User: A surface that mixes greasy, aromatic and charged side chains poses a chemical problem: a binder must displace water without stranding the polar groups it covers. Here that surface belongs to a KH type-2 domain-containing protein from a Candidatus Woesearchaeota archaeon, and the binder is a nanobody.

Target: MVITLDNNSLRIMSFFKDKTGVTPSNIIINKTSYIFTVSKKDIQKAIGKNAQNIKFLQQKFKKNIIIFELGDDIETTISNFIFPVKLNSILKKGSTLSVLLSNPEDRVKLIRSPAKNTRNLKDVINHYYYNIRNIKLL

Starting nanobody: EVQLVESGGGLVQAGESLRLSCAASGSTDDILRMGWYRQPPGKQREGVAAITSNGYITYAESVKGRFAISKANAKNTVYLQMNSLRPEDTAVYYCKVGLITTSYWGQGTQVTVSS

The predicted pose of the binder on its target:
Amino acid sequence: MVITLDNNSLRIMSFFKDKTGVTPSNIIINKTSYIFTVSKKDIQKAIGKNAQNIKFLQQKFKKNIIIFELGDDIETTISNFIFPVKLNSILKKGSTLSVLLSNPEDRVKLIRSPAKNTRNLKDVINHYYYNIRNIKLL
Amino acid sequence: EVQLVESGGGLVQAGESLRLSCAASGSTDDILRMGWYRQPPGKQREGVAAITSNGYITYAESVKGRFAISKANAKNTVYLQMNSLRPEDTAVYYCKVGLITTSYWGQGTQVTVSS
């Protein structure tokens, strides 16, 4: 099987590696954001001191930059993506995941964040997992 | 509940190949990730390869280019093709499946690679 990767995606991942020293395992591109999947051991190096690498990449690409680790199950993937916002629980009903946060006031952070928001979370989940079409914050 | 049945382990010489399989049964509709871990003698369990329900694949750096993970969706079965085996690949190999909030482990199958 031949994996078909967009030449643009490969170029962006190569630039990411050149600037951060971290090889991302994947990228998701949408209108507002570049979402990089990296290993847990590499996340801090990729972000940089005081988020300097994220800031540089955002200015270079004119996109929001997200860096996260894919988990062994979907609850862990969501928890990794929304960090430092803390997950309480999730429930799948049909194709919708309902997400309950440990602190209800953090809901505003996920709604109003330019990067780690529910729209980008939905794109991540839809990219890696089938049978999940929508994310609902409770 | 999900039950996992692993097979395909054994004793081989360096440079040879093995194919592991892991069949999942039971409440399998919400399996969203399947993968392989291994525990070398005297070491901690480590990830080897995984595949998500949309077909995204990850590998440990030490096995890239030598191992290939695949799945047969109709059978809820994940495979690990292990080529160019080395003595350091000697380990108990575990299948793991991830659902929404829980995951299940197989019983493990021994792979031994002699030089």

How firm is the evidence?

Advisor: All structures and binding changes here are computed, with no measurement to confirm them. The starting nanobody has no reliably modelled position on the target, so its contacts are unknown. It is the initial parent sequence, which a candidate replaces only by improving on it. Numbering runs sequentially along each chain, without an antibody scheme, and substitutions are always in the binder.

User: What does Y56R, in CDR2, do to predicted binding?

Advisor: It weakens it. The pose remains uncertain, so exchanging an aromatic ring for a positive charge has no clear structural explanation.

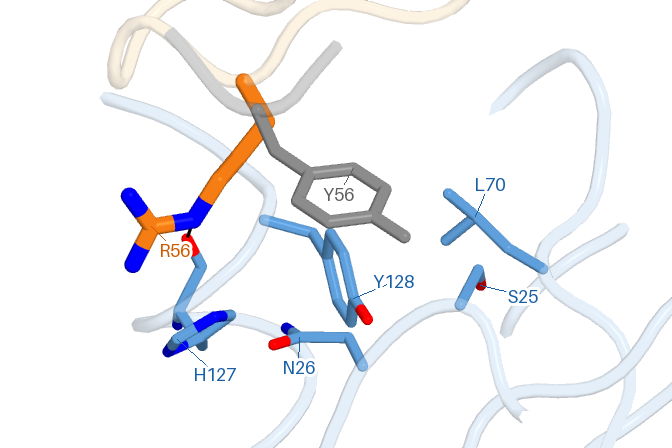
Y56R near target S25, N26, L70, H127 and Y128, with the old side chain gray, the new one orange and target residues blue. These views use one predicted model apiece and draw its polar contacts as dashes; the text goes by what most predictions agree on, which may be fewer bonds.

User: Does I100D, in CDR3, bind more tightly than the parent sequence?

Advisor: No, predicted binding is weaker. No dependable pose emerges, though aspartate would be costly to bury wherever isoleucine might fit.

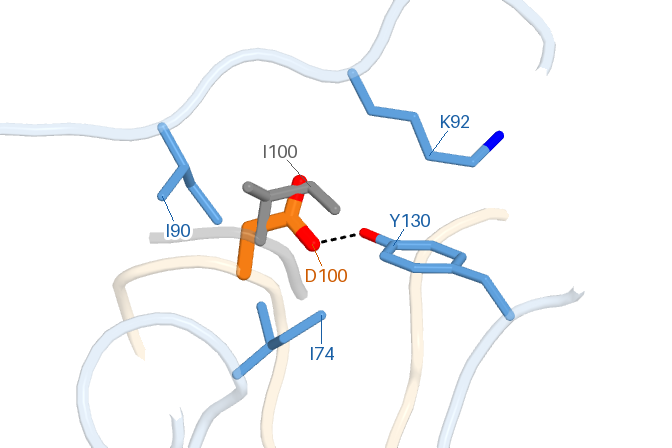
I100D with target I74, I90, K92 and Y130.

User: Where does R33Y, in CDR1, land relative to the parent sequence?

Advisor: Below it in predicted binding. The lost positive charge may matter, but the placement is too uncertain to tell.

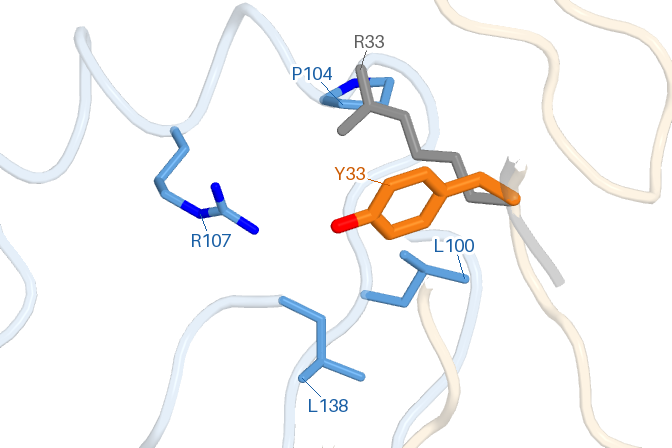
R33Y, with the old binder overlaid on the new pose, near target L100, P104, R107 and L138.

User: If T101L were made in CDR3, would binding suffer?

Advisor: Yes, it is predicted to. Leucine is larger and greasier than threonine, but no trustworthy structure shows which property counts.

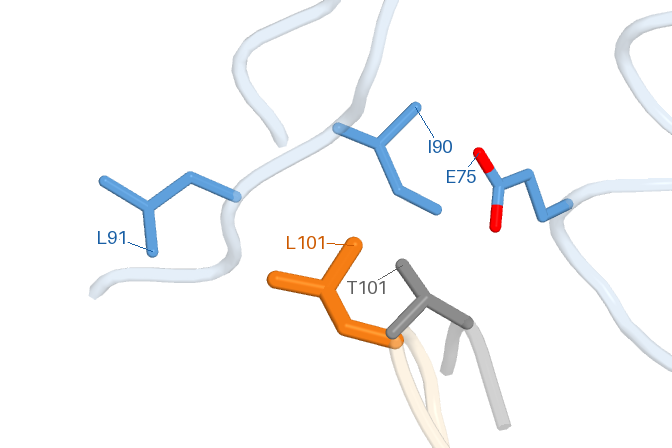
T101L with target E75, I90 and L91.

User: Would you expect Y56K to loosen the binder's hold?

Advisor: Yes, the modelled hold loosens, and the pose stays unresolved. Together with arginine, this suggests that a long, positive side chain is a poor replacement for the ring.

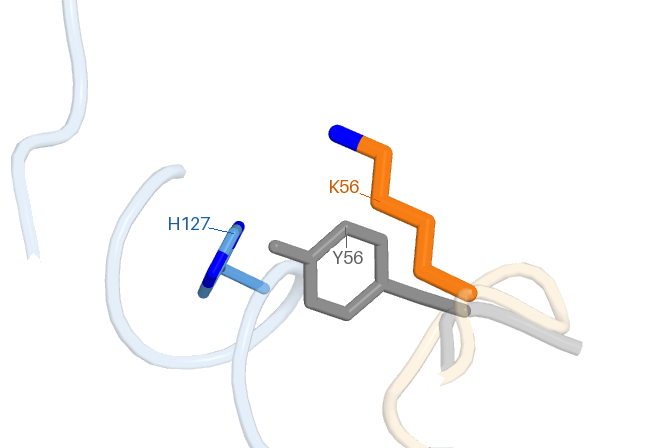
Y56K, with the old binder overlaid on the new pose, near target H127.

User: Statement: R33E would impair recognition of the target. True?

Advisor: True, by prediction. Contacts remain unknown, but both substitutions tried here remove a positive charge, a plausible shared cause.

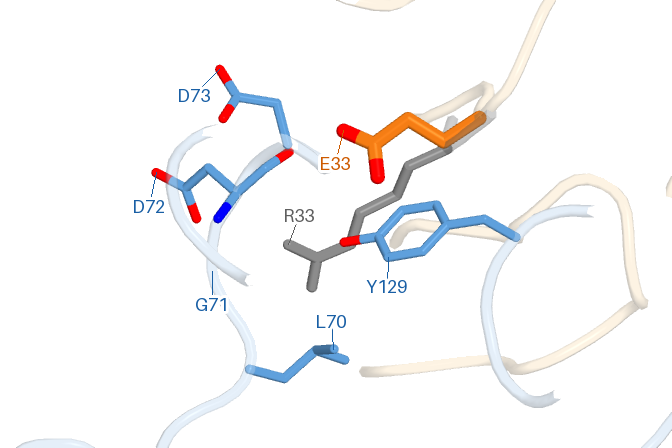
R33E with target L70, G71, D72, D73 and Y129.

User: What does L99D, in CDR3, do to binding?

Advisor: Computed binding weakens. A hydrophobic side chain becomes an acid, and without a settled pose the cause stays open.

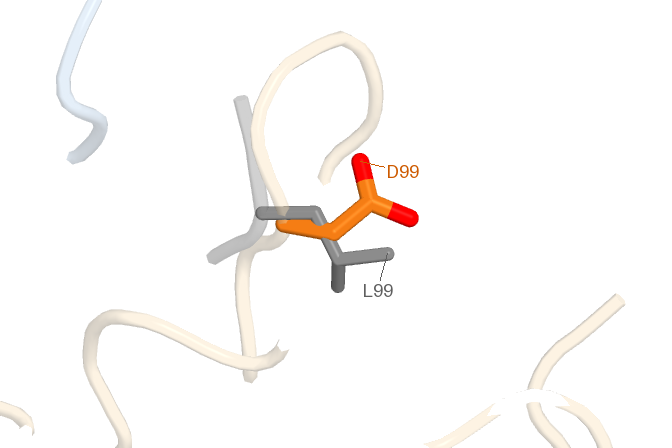
L99D, with no target residue close enough to draw.

User: Does N54D, in CDR2, bind more tightly?

Advisor: No, it is expected to bind more weakly, again with no reliable placement. Aspartate keeps asparagine's shape but adds a charge and loses a hydrogen-bond donor, and either could matter.

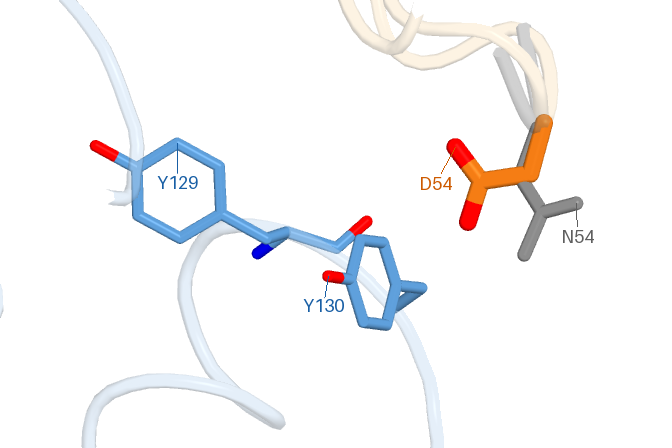
N54D, with the old binder overlaid on the new pose, near target Y129 and Y130.

User: Where does Y56F land relative to the parent sequence?

Advisor: Above it in predicted binding, so Y56F is carried forward. The complex now has a credible pose, with F56 resting against target I3, S25, N26, L70 and Y128. Phenylalanine keeps the ring that arginine and lysine lack, while shedding a hydroxyl that may be awkward to bury there.

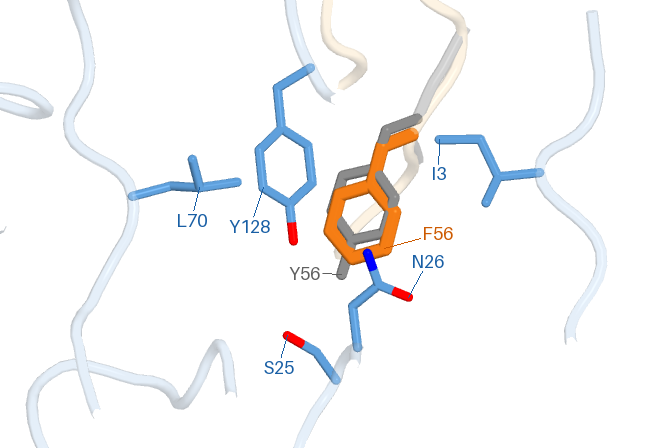
Y56F with target I3, S25, N26, L70 and Y128.

User: Binder N54 lies against target H127 through Y130 and hydrogen-bonds to the backbone of N126, H127 and Y129, while its own backbone bonds to that of Y128. Would binding suffer with N54W?

Advisor: Yes, the predicted loss is large, and the pose becomes unreliable. Tryptophan is probably too bulky and cannot reproduce the amide's bonds. Aspartate's earlier decline also fits a need for a small, neutral donor.

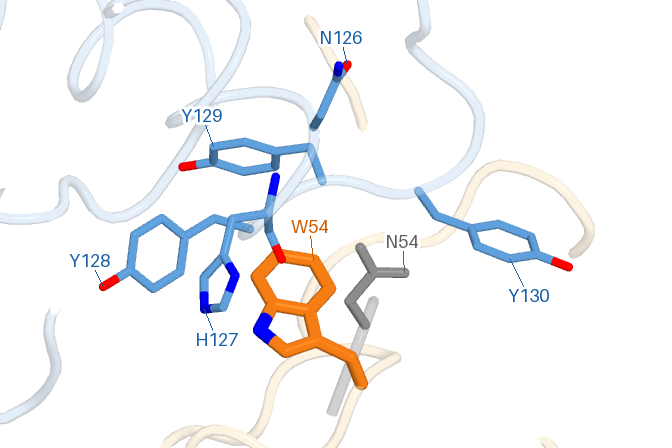
N54W with target N126, H127, Y128, Y129 and Y130.

User: Binder D30, in CDR1, forms a salt bridge with target K92. Would you expect D30Q to loosen the hold?

Advisor: Yes, it loosens in the prediction, and the nanobody loses its defined placement. Neutral glutamine cannot form that salt bridge, which likely helps anchor the loop.

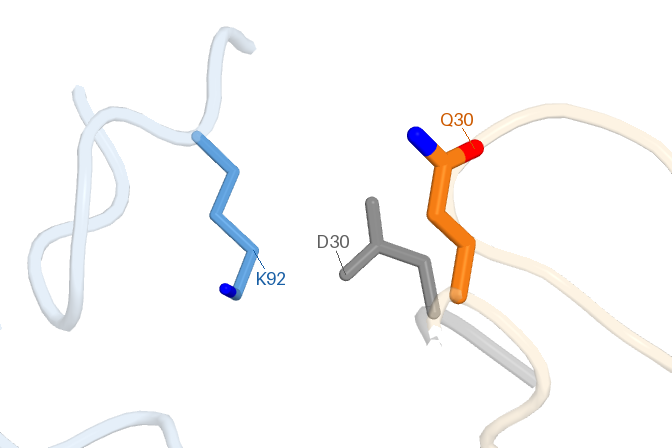
D30Q with target K92.

User: Binder I100 contacts target I90 and K92 and makes a backbone hydrogen bond with E75. Statement: I100V would impair recognition. True?

Advisor: Not true; predicted recognition stays about steady, and the parent sequence stands. Valine keeps those contacts and adds a backbone bond with target I74. Either branched hydrophobic residue seems adequate, whereas aspartate would suit this greasy patch poorly.

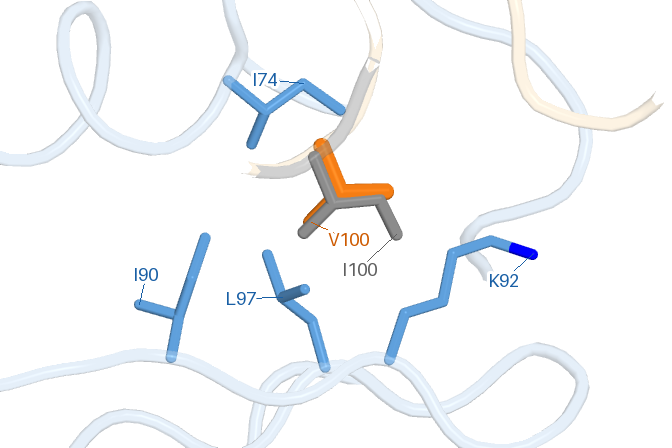
I100V with target I74, I90, K92 and L97.

User: Binder R33 sits against target D72, forms a salt bridge with it and hydrogen-bonds to the G71 backbone. What does R33K do?

Advisor: Nothing notable; modelled binding holds steady, and R33 stays. Lysine makes the same interactions. Given the declines with tyrosine and glutamate, positive charge appears to be the requirement.

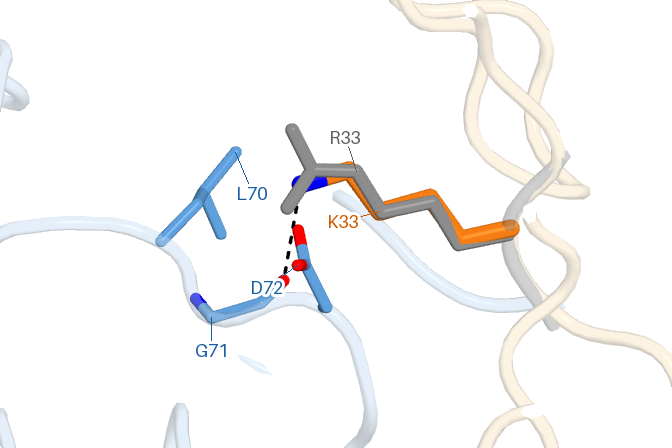
R33K with target L70, G71 and D72.

User: Binder F56 touches target I3, S25, N26, L70 and Y128. Does F56L bind more tightly?

Advisor: No, predicted binding is far weaker, with no convincing pose. Hydrophobicity alone seems insufficient: the flat ring probably fills this space in a way branched leucine cannot.

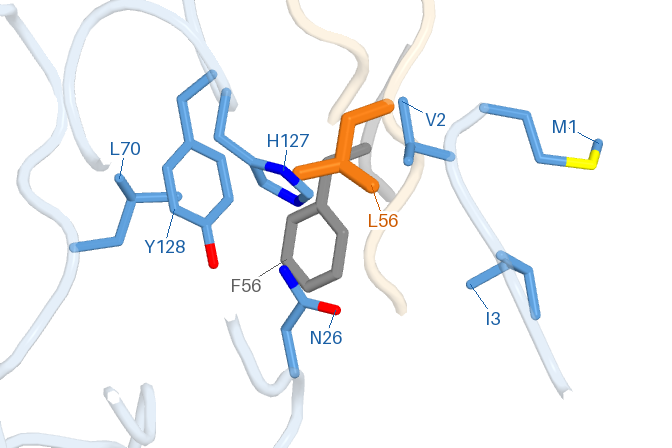
F56L with target I3, N26, L70, H127 and Y128.

User: Binder K96, at the base of CDR3, also contacts target D72 and forms a salt bridge with it. Where does K96R land?

Advisor: Below the parent sequence in predicted binding, with the pose in doubt. The charge is preserved, so arginine's longer reach and broader tip may fit badly where binder R33 already shares that aspartate.

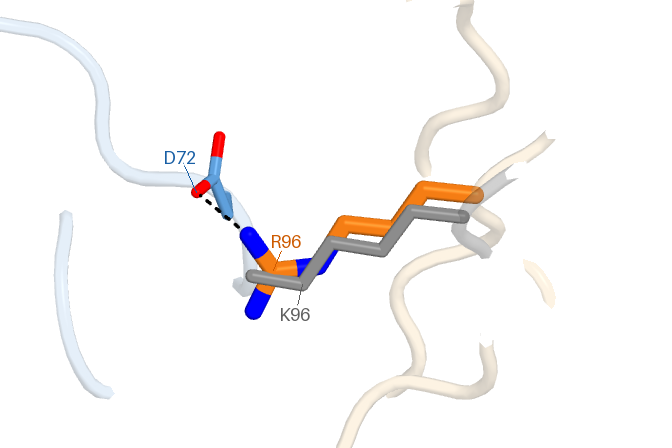
K96R with target D72.

User: Binder D29, in CDR1, has no consistent contact with the target. Would binding suffer with D29N?

Advisor: No, it is predicted to hold steady, and D29 is retained. Asparagine finds no lasting partner either. Binder N54 loses its packing against target H127, apparently at little cost. Unlike neighbouring D30, this charge seems dispensable.

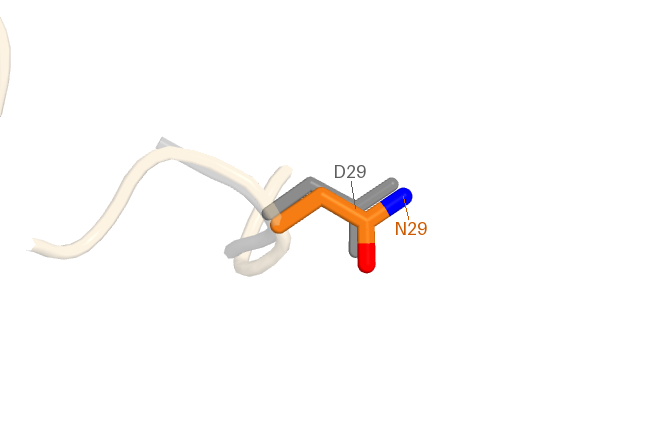
D29N, with no target residue near enough to show.

User: Binder T101 rests on target E75 and I90. Would you expect T101S to loosen the hold?

Advisor: No, the computed hold tightens, and T101S joins Y56F in the parent sequence. Serine keeps the E75 contact but no longer reaches I90, so the contacts alone do not explain the gain. Since larger leucine does worse than threonine, space here may be limited.

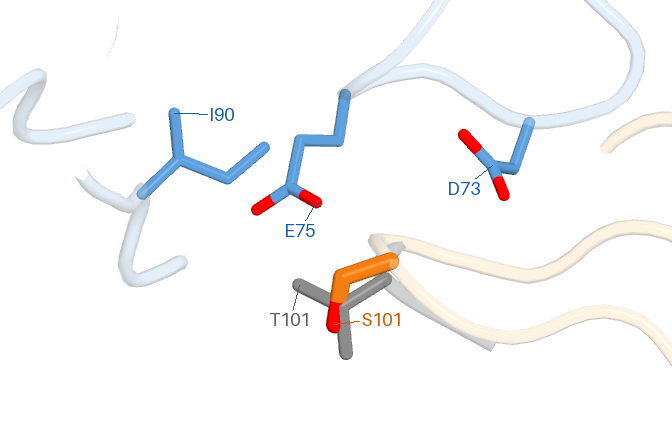
T101S with target D73, E75 and I90.

User: Binder L32, in CDR1, touches target I74 and Y129. Statement: L32F would impair recognition. True?

Advisor: Not true; predicted recognition improves greatly, and L32F is kept. The ring retains both contacts and extends to target L70, D72, D73 and Y128. Binder D30 gains a hydrogen bond to target Y129, and binder R33 now meets target L70 and bonds to its backbone, although binder S53 loses its bond to the target Y130 backbone. Phenylalanine likely fills a hollow that leucine leaves partly empty, seating its neighbours better.

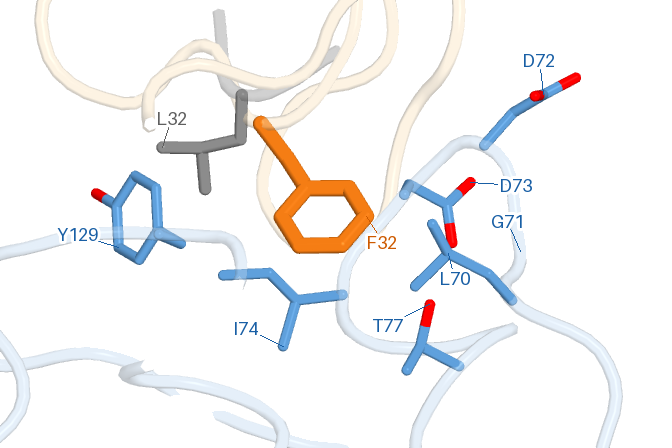
L32F with target L70, G71, D72, D73, I74, T77 and Y129.

User: Which design comes out best overall?

Advisor: The one carrying L32F+Y56F+T101S, which has a well-defined modelled interface and is predicted to bind far better than the start.

Its sequence: EVQLVESGGGLVQAGESLRLSCAASGSTDDIFRMGWYRQPPGKQREGVAAITSNGFITYAESVKGRFAISKANAKNTVYLQMNSLRPEDTAVYYCKVGLISTSYWGQGTQVTVSS

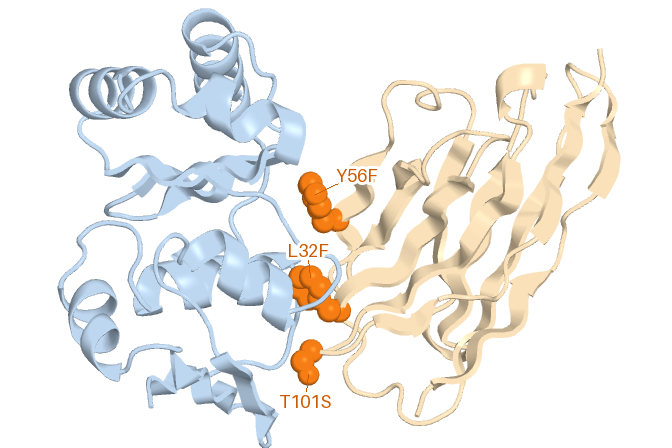
The final complex, with the target pale blue, the binder pale orange and side chains that differ from the start as orange spheres.

User: What does this target want from a binder?

Advisor: The predictions favor phenylalanine at binder positions 32 and 56, both against target L70 and Y128. Around these rings they favor complementary charges: arginine or lysine at 33 and lysine at 96 for target D72, and aspartate at 30 for target K92.

They also favor asparagine at 54 for the target backbone around H127, isoleucine or valine at 100 against target I90, and a small serine at 101. Binder L99 and I100 pair their backbones with target I74 and E75. Binder Y37, T52 and S103 add modelled hydrogen bonds, though their importance is untested, while position 29 tolerates losing its charge.

The predictions argue against leucine, tyrosine or a positive charge at 56, aspartate at 54, 99 or 100, and extra bulk at 54, 96 or 101. They likewise disfavor removing the charge at 30 or 33.